User: The target is a DUF2383 domain-containing protein from Sporocytophaga: MKNKAVNSVNALNEILSSRQEAYRKAFSLTLARPVHELMHNHFRKSLILKEELNKIQGSTNIEDRFEISFSKNIWSDLGSAIENGGINKEQTVFDAFVQAEEGTIEDIAEIIENSPDADENSKAVLLRIKKEVSDDLKEIKSLWISE

The starting nanobody is: QVQLVESGGGLVQAGGSLRLSCAASGRRSSIFNLGWFRQAQGKEREFVATIARSTGDTYYTNSVKGRFTISRDDATNTVYLQMNSLKPEDTAIYYCAATYLFLEDLGDLPSERYYWGQGTQVTVSS

Predicted starting complex, target first:
Amino acid sequence: MKNKAVNSVNALNEILSSRQEAYRKAFSLTLARPVHELMHNHFRKSLILKEELNKIQGSTNIEDRFEISFSKNIWSDLGSAIENGGINKEQTVFDAFVQAEEGTIEDIAEIIENSPDADENSKAVLLRIKKEVSDDLKEIKSLWISE
Amino acid sequence: QVQLVESGGGLVQAGGSLRLSCAASGRRSSIFNLGWFRQAQGKEREFVATIARSTGDTYYTNSVKGRFTISRDDATNTVYLQMNSLKPEDTAIYYCAATYLFLEDLGDLPSERYYWGQGTQVTVSS
Repeated sequence: MKNKAVNSVNALNEILSSRQEAYRKAFSLTLARPVHELMHNHFRKSLILKEELNKIQGSTNIEDRFEISFSKNIWSDLGSAIENGGINKEQTVFDAFVQAEEGTIEDIAEIIENSPDADENSKAVLLRIKKEVSDDLKEIKSLWISE
Repeated sequence: QVQLVESGGGLVQAGGSLRLSCAASGRRSSIFNLGWFRQAQGKEREFVATIARSTGDTYYTNSVKGRFTISRDDATNTVYLQMNSLKPEDTAIYYCAATYLFLEDLGDLPSERYYWGQGTQVTVSS
């Protein structure tokens, strides 16, 4: 049986897969050591988050009211730009990853907001994933963004 | 989704100044890079200026360097274009644009990668 809630979990899984792939492609960039370590850590975090998400695959009350494409497209375009040499300066890399992480956080927030009838376990997993991505974003900003 | 509202256009004499503003609102509006394009009558829309949200780095097309300054107020999610030393060839409809990905060749992205405002007319008389 198919429903919108299953589609939103599948959409988030695709977002996390694209996130993982973008971080993996970033391994090939020439970056300062702490940034390189951050990329590896966030790559591994993406796998862990997908495993957590798989625990609620099949939940029936998670709604998806946005195009599956928003932050997935950001991550995919970022990965392609890295692969094709269109993004290689450390500052540009940071800016792009910040935008992609913020987009991911907003997509998760929208899934939660539009799924008021989701069971408590599904809500808790989604909130945890959002928290983990938010912490990853804070790490990027603390390492990179002066002001 | 993202809504962009431009203001500040008008008629000005050559050598004069105008300040355009663009307020961005809606879900995810704060994560976009904001910038300006313009379209003169009978011509293709062209890149004018953008400011990277995370770094504050600014980028300009060559014909406006030294005359135009882009800035952003994160508290109000508003981008400004200060246009000084205006010339008749600056006459155009100025569009606010939003895009989610900064690339090193940002101004070359296809138009479907941008969210667009309605535009504001700038007319520079001789």

Where does it sit?

Advisor: On a mostly helical surface, where target acids such as Asp77, Asp95 and Glu102 lie among hydrophobic residues such as Phe70, Val98 and Trp144. All structures and outcomes here are computed, not measured. Numbering is sequential along each chain, and swaps always refer to the binder.

User: What does the first step, L101Y+F102G, do?

Advisor: In CDR3, Leu101 rests against target Asp77, while Phe102 only grazes the target. The pair is predicted to be tolerated, with no clear gain, so the start remains the working design. Tyr101 adds hydrogen bonds and packing, but binder Glu104 loses packing, perhaps cancelling the benefit.

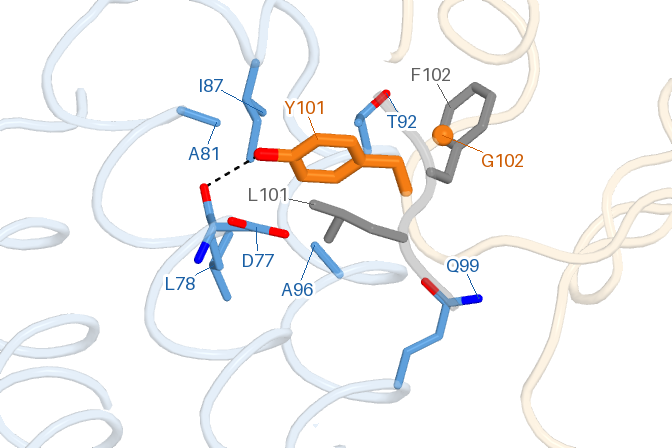
L101Y+F102G near target Asp77, Ile87 and Gln99, with old side chains gray, new ones orange and target residues blue. Only one of the repeated predictions is pictured each time, with dashes for its possible hydrogen bonds; some don't hold up in repeat predictions, and the text doesn't count them.

User: And F102I+E112A?

Advisor: Phe102 brushes target Ile87, Thr92, Asp95 and Ala96; Glu112, also in CDR3, has no steady partner. This step is predicted to boost binding greatly and is kept. Neither new residue makes much contact, but binder Arg53 gains a salt bridge to target Glu106. Shedding negative charge may suit this acidic site, though neither swap is isolated.

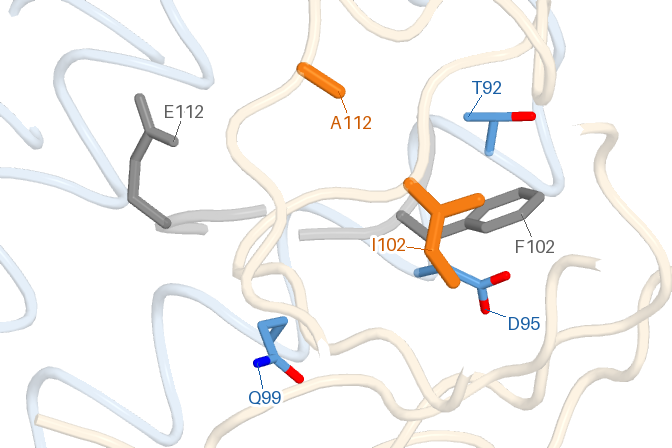
F102I+E112A with target Thr92, Asp95 and Gln99.

User: How does T55N+Y100P fare?

Advisor: CDR2's Thr55 hydrogen-bonds to target Asp95 and touches Phe94 and Val98; CDR3's Tyr100 lies against target Phe70 and Ile74. The variant scores below the working design and is dropped. Asn55 merely skims target Gln91, and proline retains only Ile74, so lost packing probably matters.

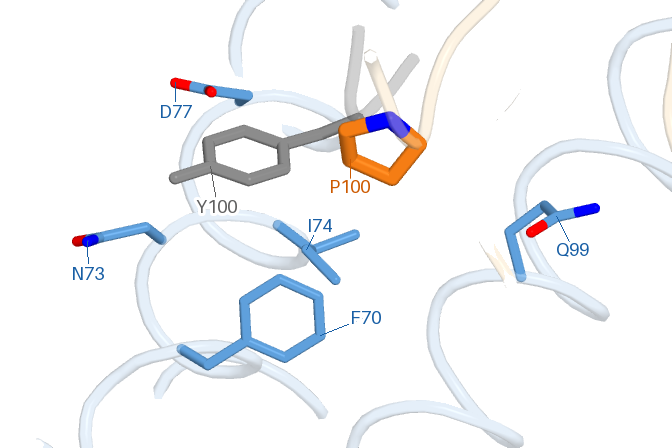
Y100P beside target Phe70 and Ile74.

User: What about S30A+S54Y?

Advisor: CDR1's Ser30 has no steady contact, while CDR2's Ser54 touches target Val98 and hydrogen-bonds to Gln99 and Glu102. The pair is predicted to diminish binding and is set aside. Tyr54 packs more broadly, but binder Arg53 loses its salt bridges to target Glu102 and Glu106, possibly outweighing that.

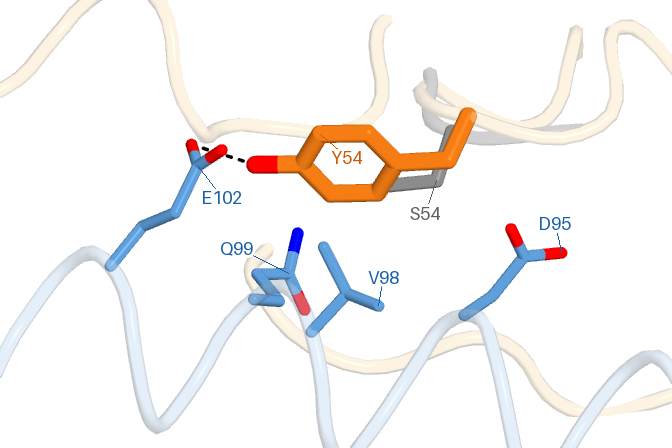
S54Y near target Val98 and Glu102, with the old binder overlaid on the new pose.

User: What happens with Y100T+I102F?

Advisor: Tyr100 contacts target Phe70 and Ile74, and Ile102 grazes target Ile87 and Thr92. The result scores far below the working design. Thr100 gains a backbone hydrogen bond to target Gln99 but loses Phe70, and the restored phenylalanine adds little. Binder Arg53 also loses target Glu106, suggesting effects beyond CDR3.

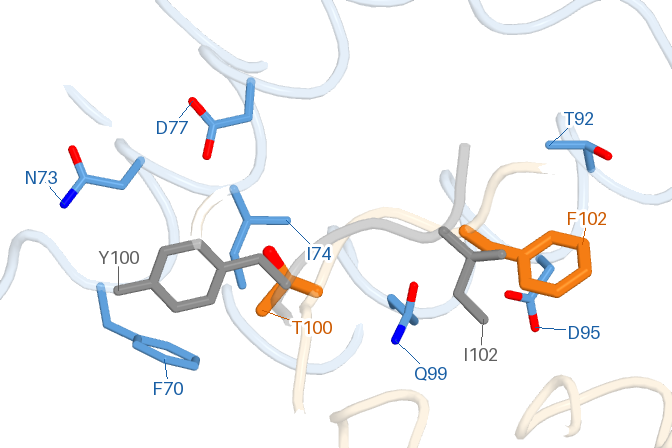
Y100T+I102F with target Phe70, Ile74 and Gln99.

User: And R27N+S30G+Y59T?

Advisor: CDR1's Arg27 forms a salt bridge with target Glu110, Ser30 has no partner, and CDR2's Tyr59 touches target Gln91 and hydrogen-bonds to Asp95. Together the swaps are predicted to be very damaging. Asn27 hardly reaches target Glu110 and Thr59 loses contact, so two polar anchors appear to go at once.

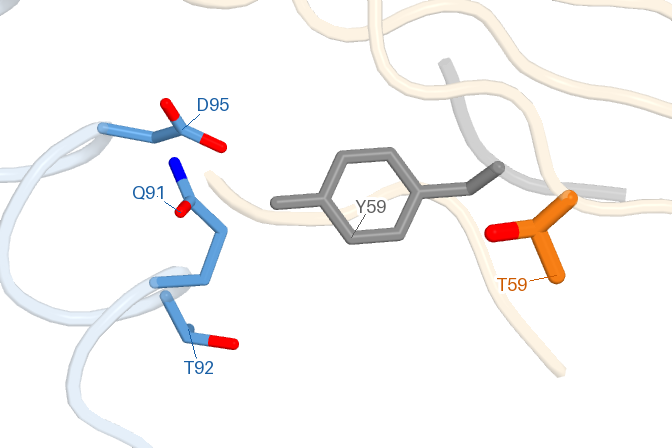
Y59T near target Gln91 and Asp95.

User: What does T55Y+D57Y do?

Advisor: Thr55 holds target Asp95 by a hydrogen bond; Asp57, also in CDR2, sits against target Gln91 and the like-charged Asp95. This step is predicted to diminish binding sharply. Tyr55 moves to target Trp144 and Ile145, and Tyr57 keeps only target Gln91. Losing threonine's hydrogen bond may outweigh any relief of repulsion.

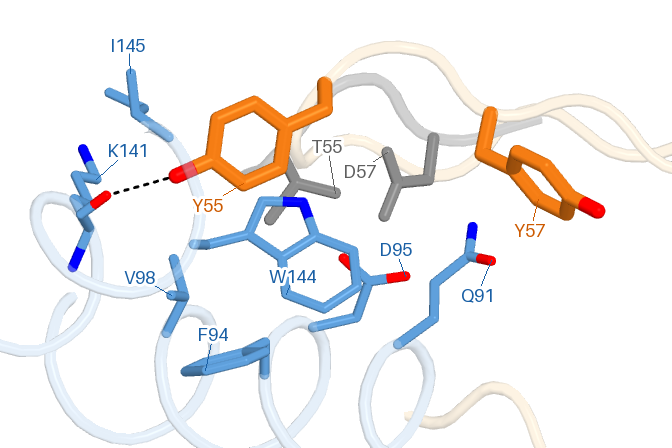
T55Y+D57Y with target Gln91, Asp95 and Trp144.

User: How about S30A+S54Y+D57I?

Advisor: Ser30 is still unengaged, Ser54 bonds to target Gln99 and Glu102, and Asp57 faces target Asp95. This combination scores above the working design and replaces it. Tyr54 now lies against target Asp95, Val98, Lys141 and Trp144, and Ile57 against target Gln91. Only D57I distinguishes this from the earlier S30A+S54Y, so it makes the difference here, plausibly by removing repulsion and letting CDR2 settle differently.

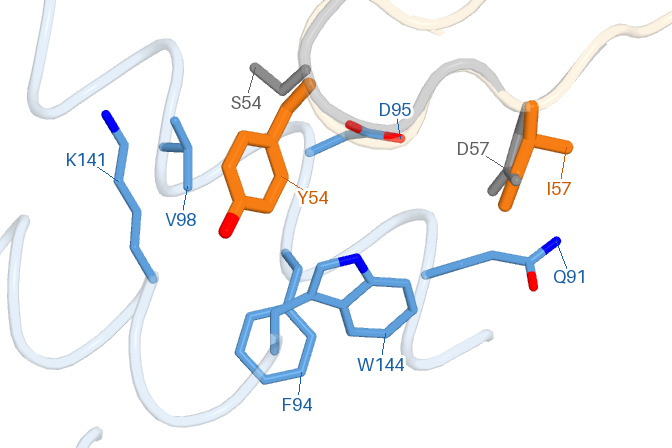
S54Y+D57I near target Gln91, Asp95 and Trp144, with the old binder overlaid on the new pose.

User: What comes of N33Q+L101Y?

Advisor: CDR1's Asn33 skims target Gln99, while Leu101 nestles against target Asp77, Leu78 and Ile87. The pair is predicted to be strongly damaging. The pose shifts, Gln33 has no steady contact, Tyr101 only brushes target Asn73, and binder Tyr100 loses target Asp77. The larger side chains may not fit this arrangement.

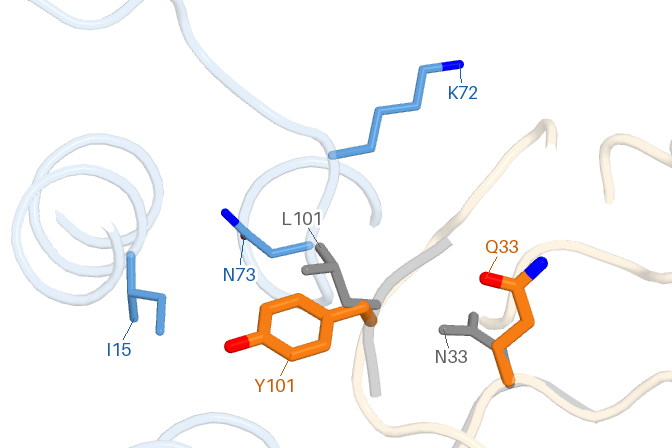
N33Q+L101Y with target Lys72 and Asn73, the old binder overlaid on the new pose.

User: What does T55N+Y100P do in this background?

Advisor: Thr55 now bonds to target Asp95 through both backbone and side chain and touches Trp144. Tyr100 contacts target Asn73 and Ile74 and hydrogen-bonds to Asp77. The variant scores far below the working design. Asn55 grazes target Gln91 and Pro100 keeps just target Ile74, so the missing hydrogen bonds are a likely cause.

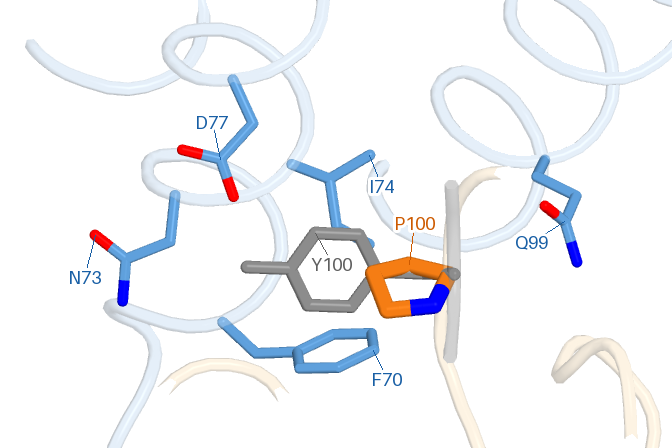
Y100P beside target Asn73, Ile74 and Asp77.

User: And A52N+T55S+Y100T?

Advisor: CDR2's Ala52 lightly touches target Asp95, while Thr55 and Tyr100 bond to target Asp95 and Asp77 respectively. These swaps are predicted to diminish binding greatly. Ser55 preserves a hydrogen bond, but Thr100 makes only glancing contacts, the pose moves, and binder Arg28 loses its bridge to target Asp107. Removing the aromatic ring may contribute.

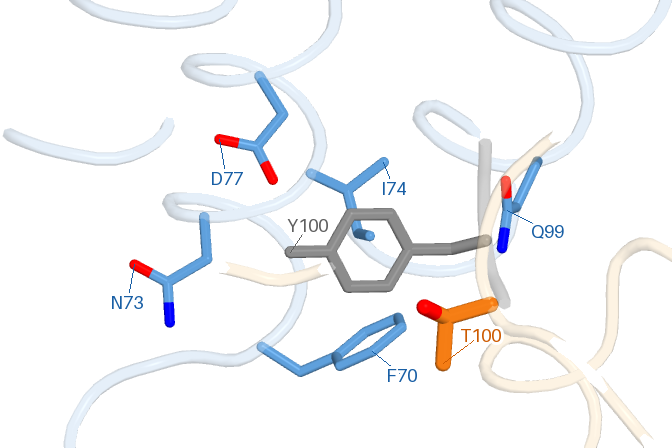
Y100T near target Phe70, Asp77 and Gln99.

User: How does F32Y+Y54F fare?

Advisor: CDR1's Phe32 rests on target Phe70; Tyr54 contacts target Asp95, Val98, Lys141 and Trp144. The pair is predicted to be advantageous and becomes the working design. Tyr32 keeps its partner, Phe54 trades target Asp95 for Phe94, and binder Ile102 gains packing with target Ala81 and Ile87. A ring without a hydroxyl may suit the largely nonpolar patch facing Phe54, though either swap could be responsible.

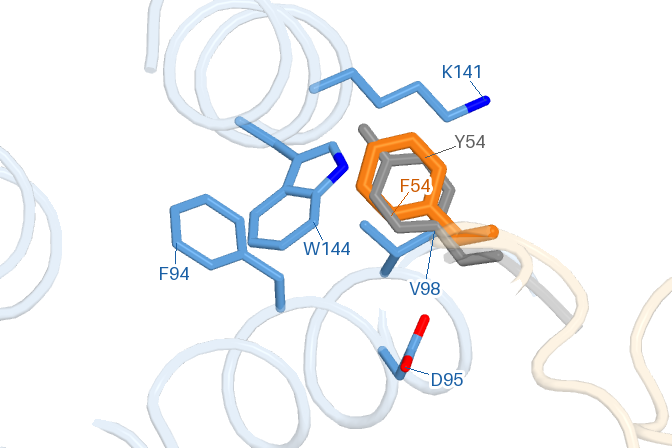
Y54F among target Phe94, Val98, Lys141 and Trp144.

User: What about A52N+F54Y+T55N?

Advisor: Ala52 and Thr55 meet target Asp95, and Phe54 occupies that patch. This step scores far below the working design. Asn52 gains a hydrogen bond to target Asp95, but Asn55 gives up threonine's bonds, and Tyr54 leaves target Trp144 for Glu102. CDR2 seems to lose its hydrophobic seat.

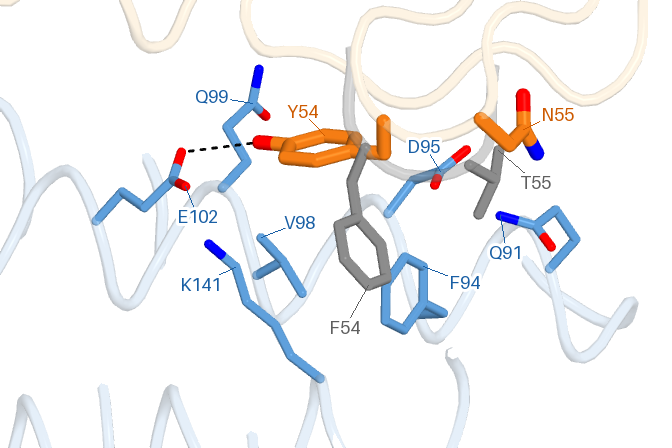
F54Y+T55N with target Gln91, Asp95 and Glu102.

User: And Y32F+L34M+A52N?

Advisor: Tyr32 touches target Phe70, nearby Leu34 has no steady target contact, and Ala52 abuts target Asp95. The trio is predicted to be very damaging. Phe32 keeps its contact, Met34 makes none, and Asn52 bonds to target Asp95, but the pose shifts and binder Phe54 loses target Trp144. Crowding at position 52 is one possible explanation.

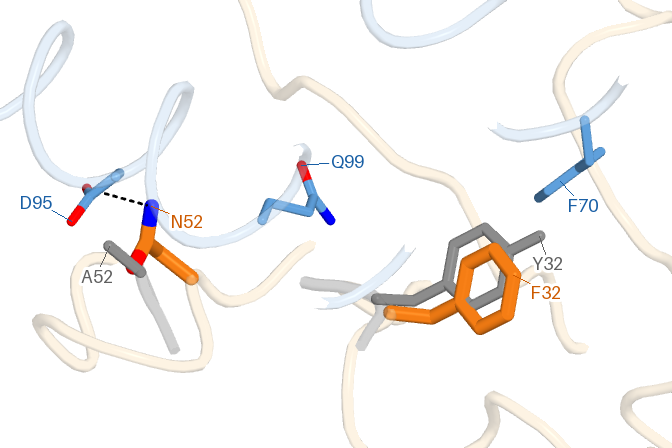
Y32F+A52N near target Phe70 and Asp95.

User: What happens with A52P+F54R+L101Y?

Advisor: Ala52 meets target Asp95, Phe54 the patch around target Trp144, and Leu101 target Asp77. The combination is predicted to diminish binding substantially. Tyr101 keeps that contact, while Pro52 only skims its partner. Arg54 bridges to target Glu102 but approaches the positive Lys141, and binder Thr55 loses packing. Repulsion and lost nonpolar contact probably both count.

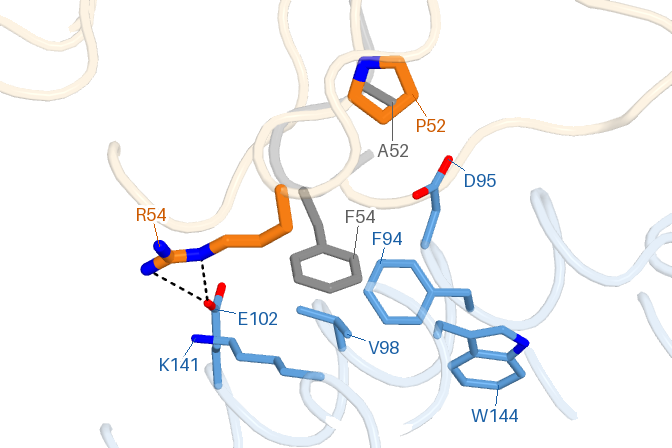
A52P+F54R with target Asp95, Glu102 and Lys141.

User: Which design is best overall?

Advisor: The one carrying S30A+F32Y+S54F+D57I+F102I+E112A, which scores far above the start and has a confidently predicted interface: QVQLVESGGGLVQAGGSLRLSCAASGRRSAIYNLGWFRQAQGKEREFVATIARFTGITYYTNSVKGRFTISRDDATNTVYLQMNSLKPEDTAIYYCAATYLILEDLGDLPSARYYWGQGTQVTVSS

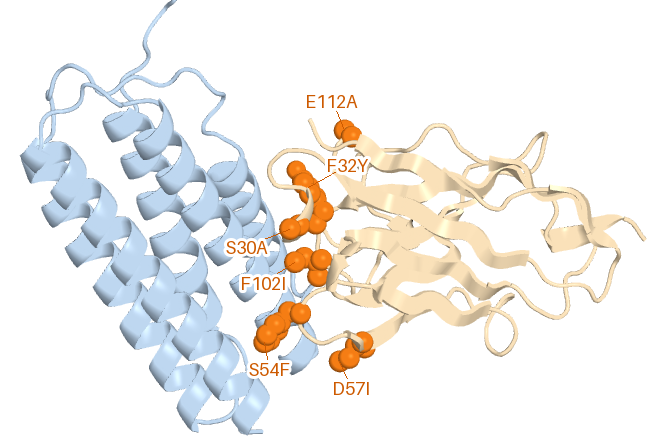
The final complex, target pale blue and binder pale orange, with side chains changed from the start as orange spheres.

User: So what does this target want?

Advisor: In CDR2, the predictions favor phenylalanine at 54 against target Phe94, Val98 and Trp144, threonine at 55 bonding to target Asp95, a small alanine at 52, and isoleucine rather than an acid at 57. In CDR1, they favor Arg27 and Arg28 facing target Glu110 and Asp107, with Ile31 and an aromatic 32 on target Phe70. In CDR3, Tyr100, Leu101 and Arg113 gather around target Asp77, while the binder's Ile102 and Glu104 engage the target loop around Ile87 and Asn88.

They disfavor designs that replace binder Thr55 or Tyr100, enlarge Ala52, put arginine at 54, or shorten Arg27 and Tyr59 together. These swaps come in combinations, so individual blame remains uncertain.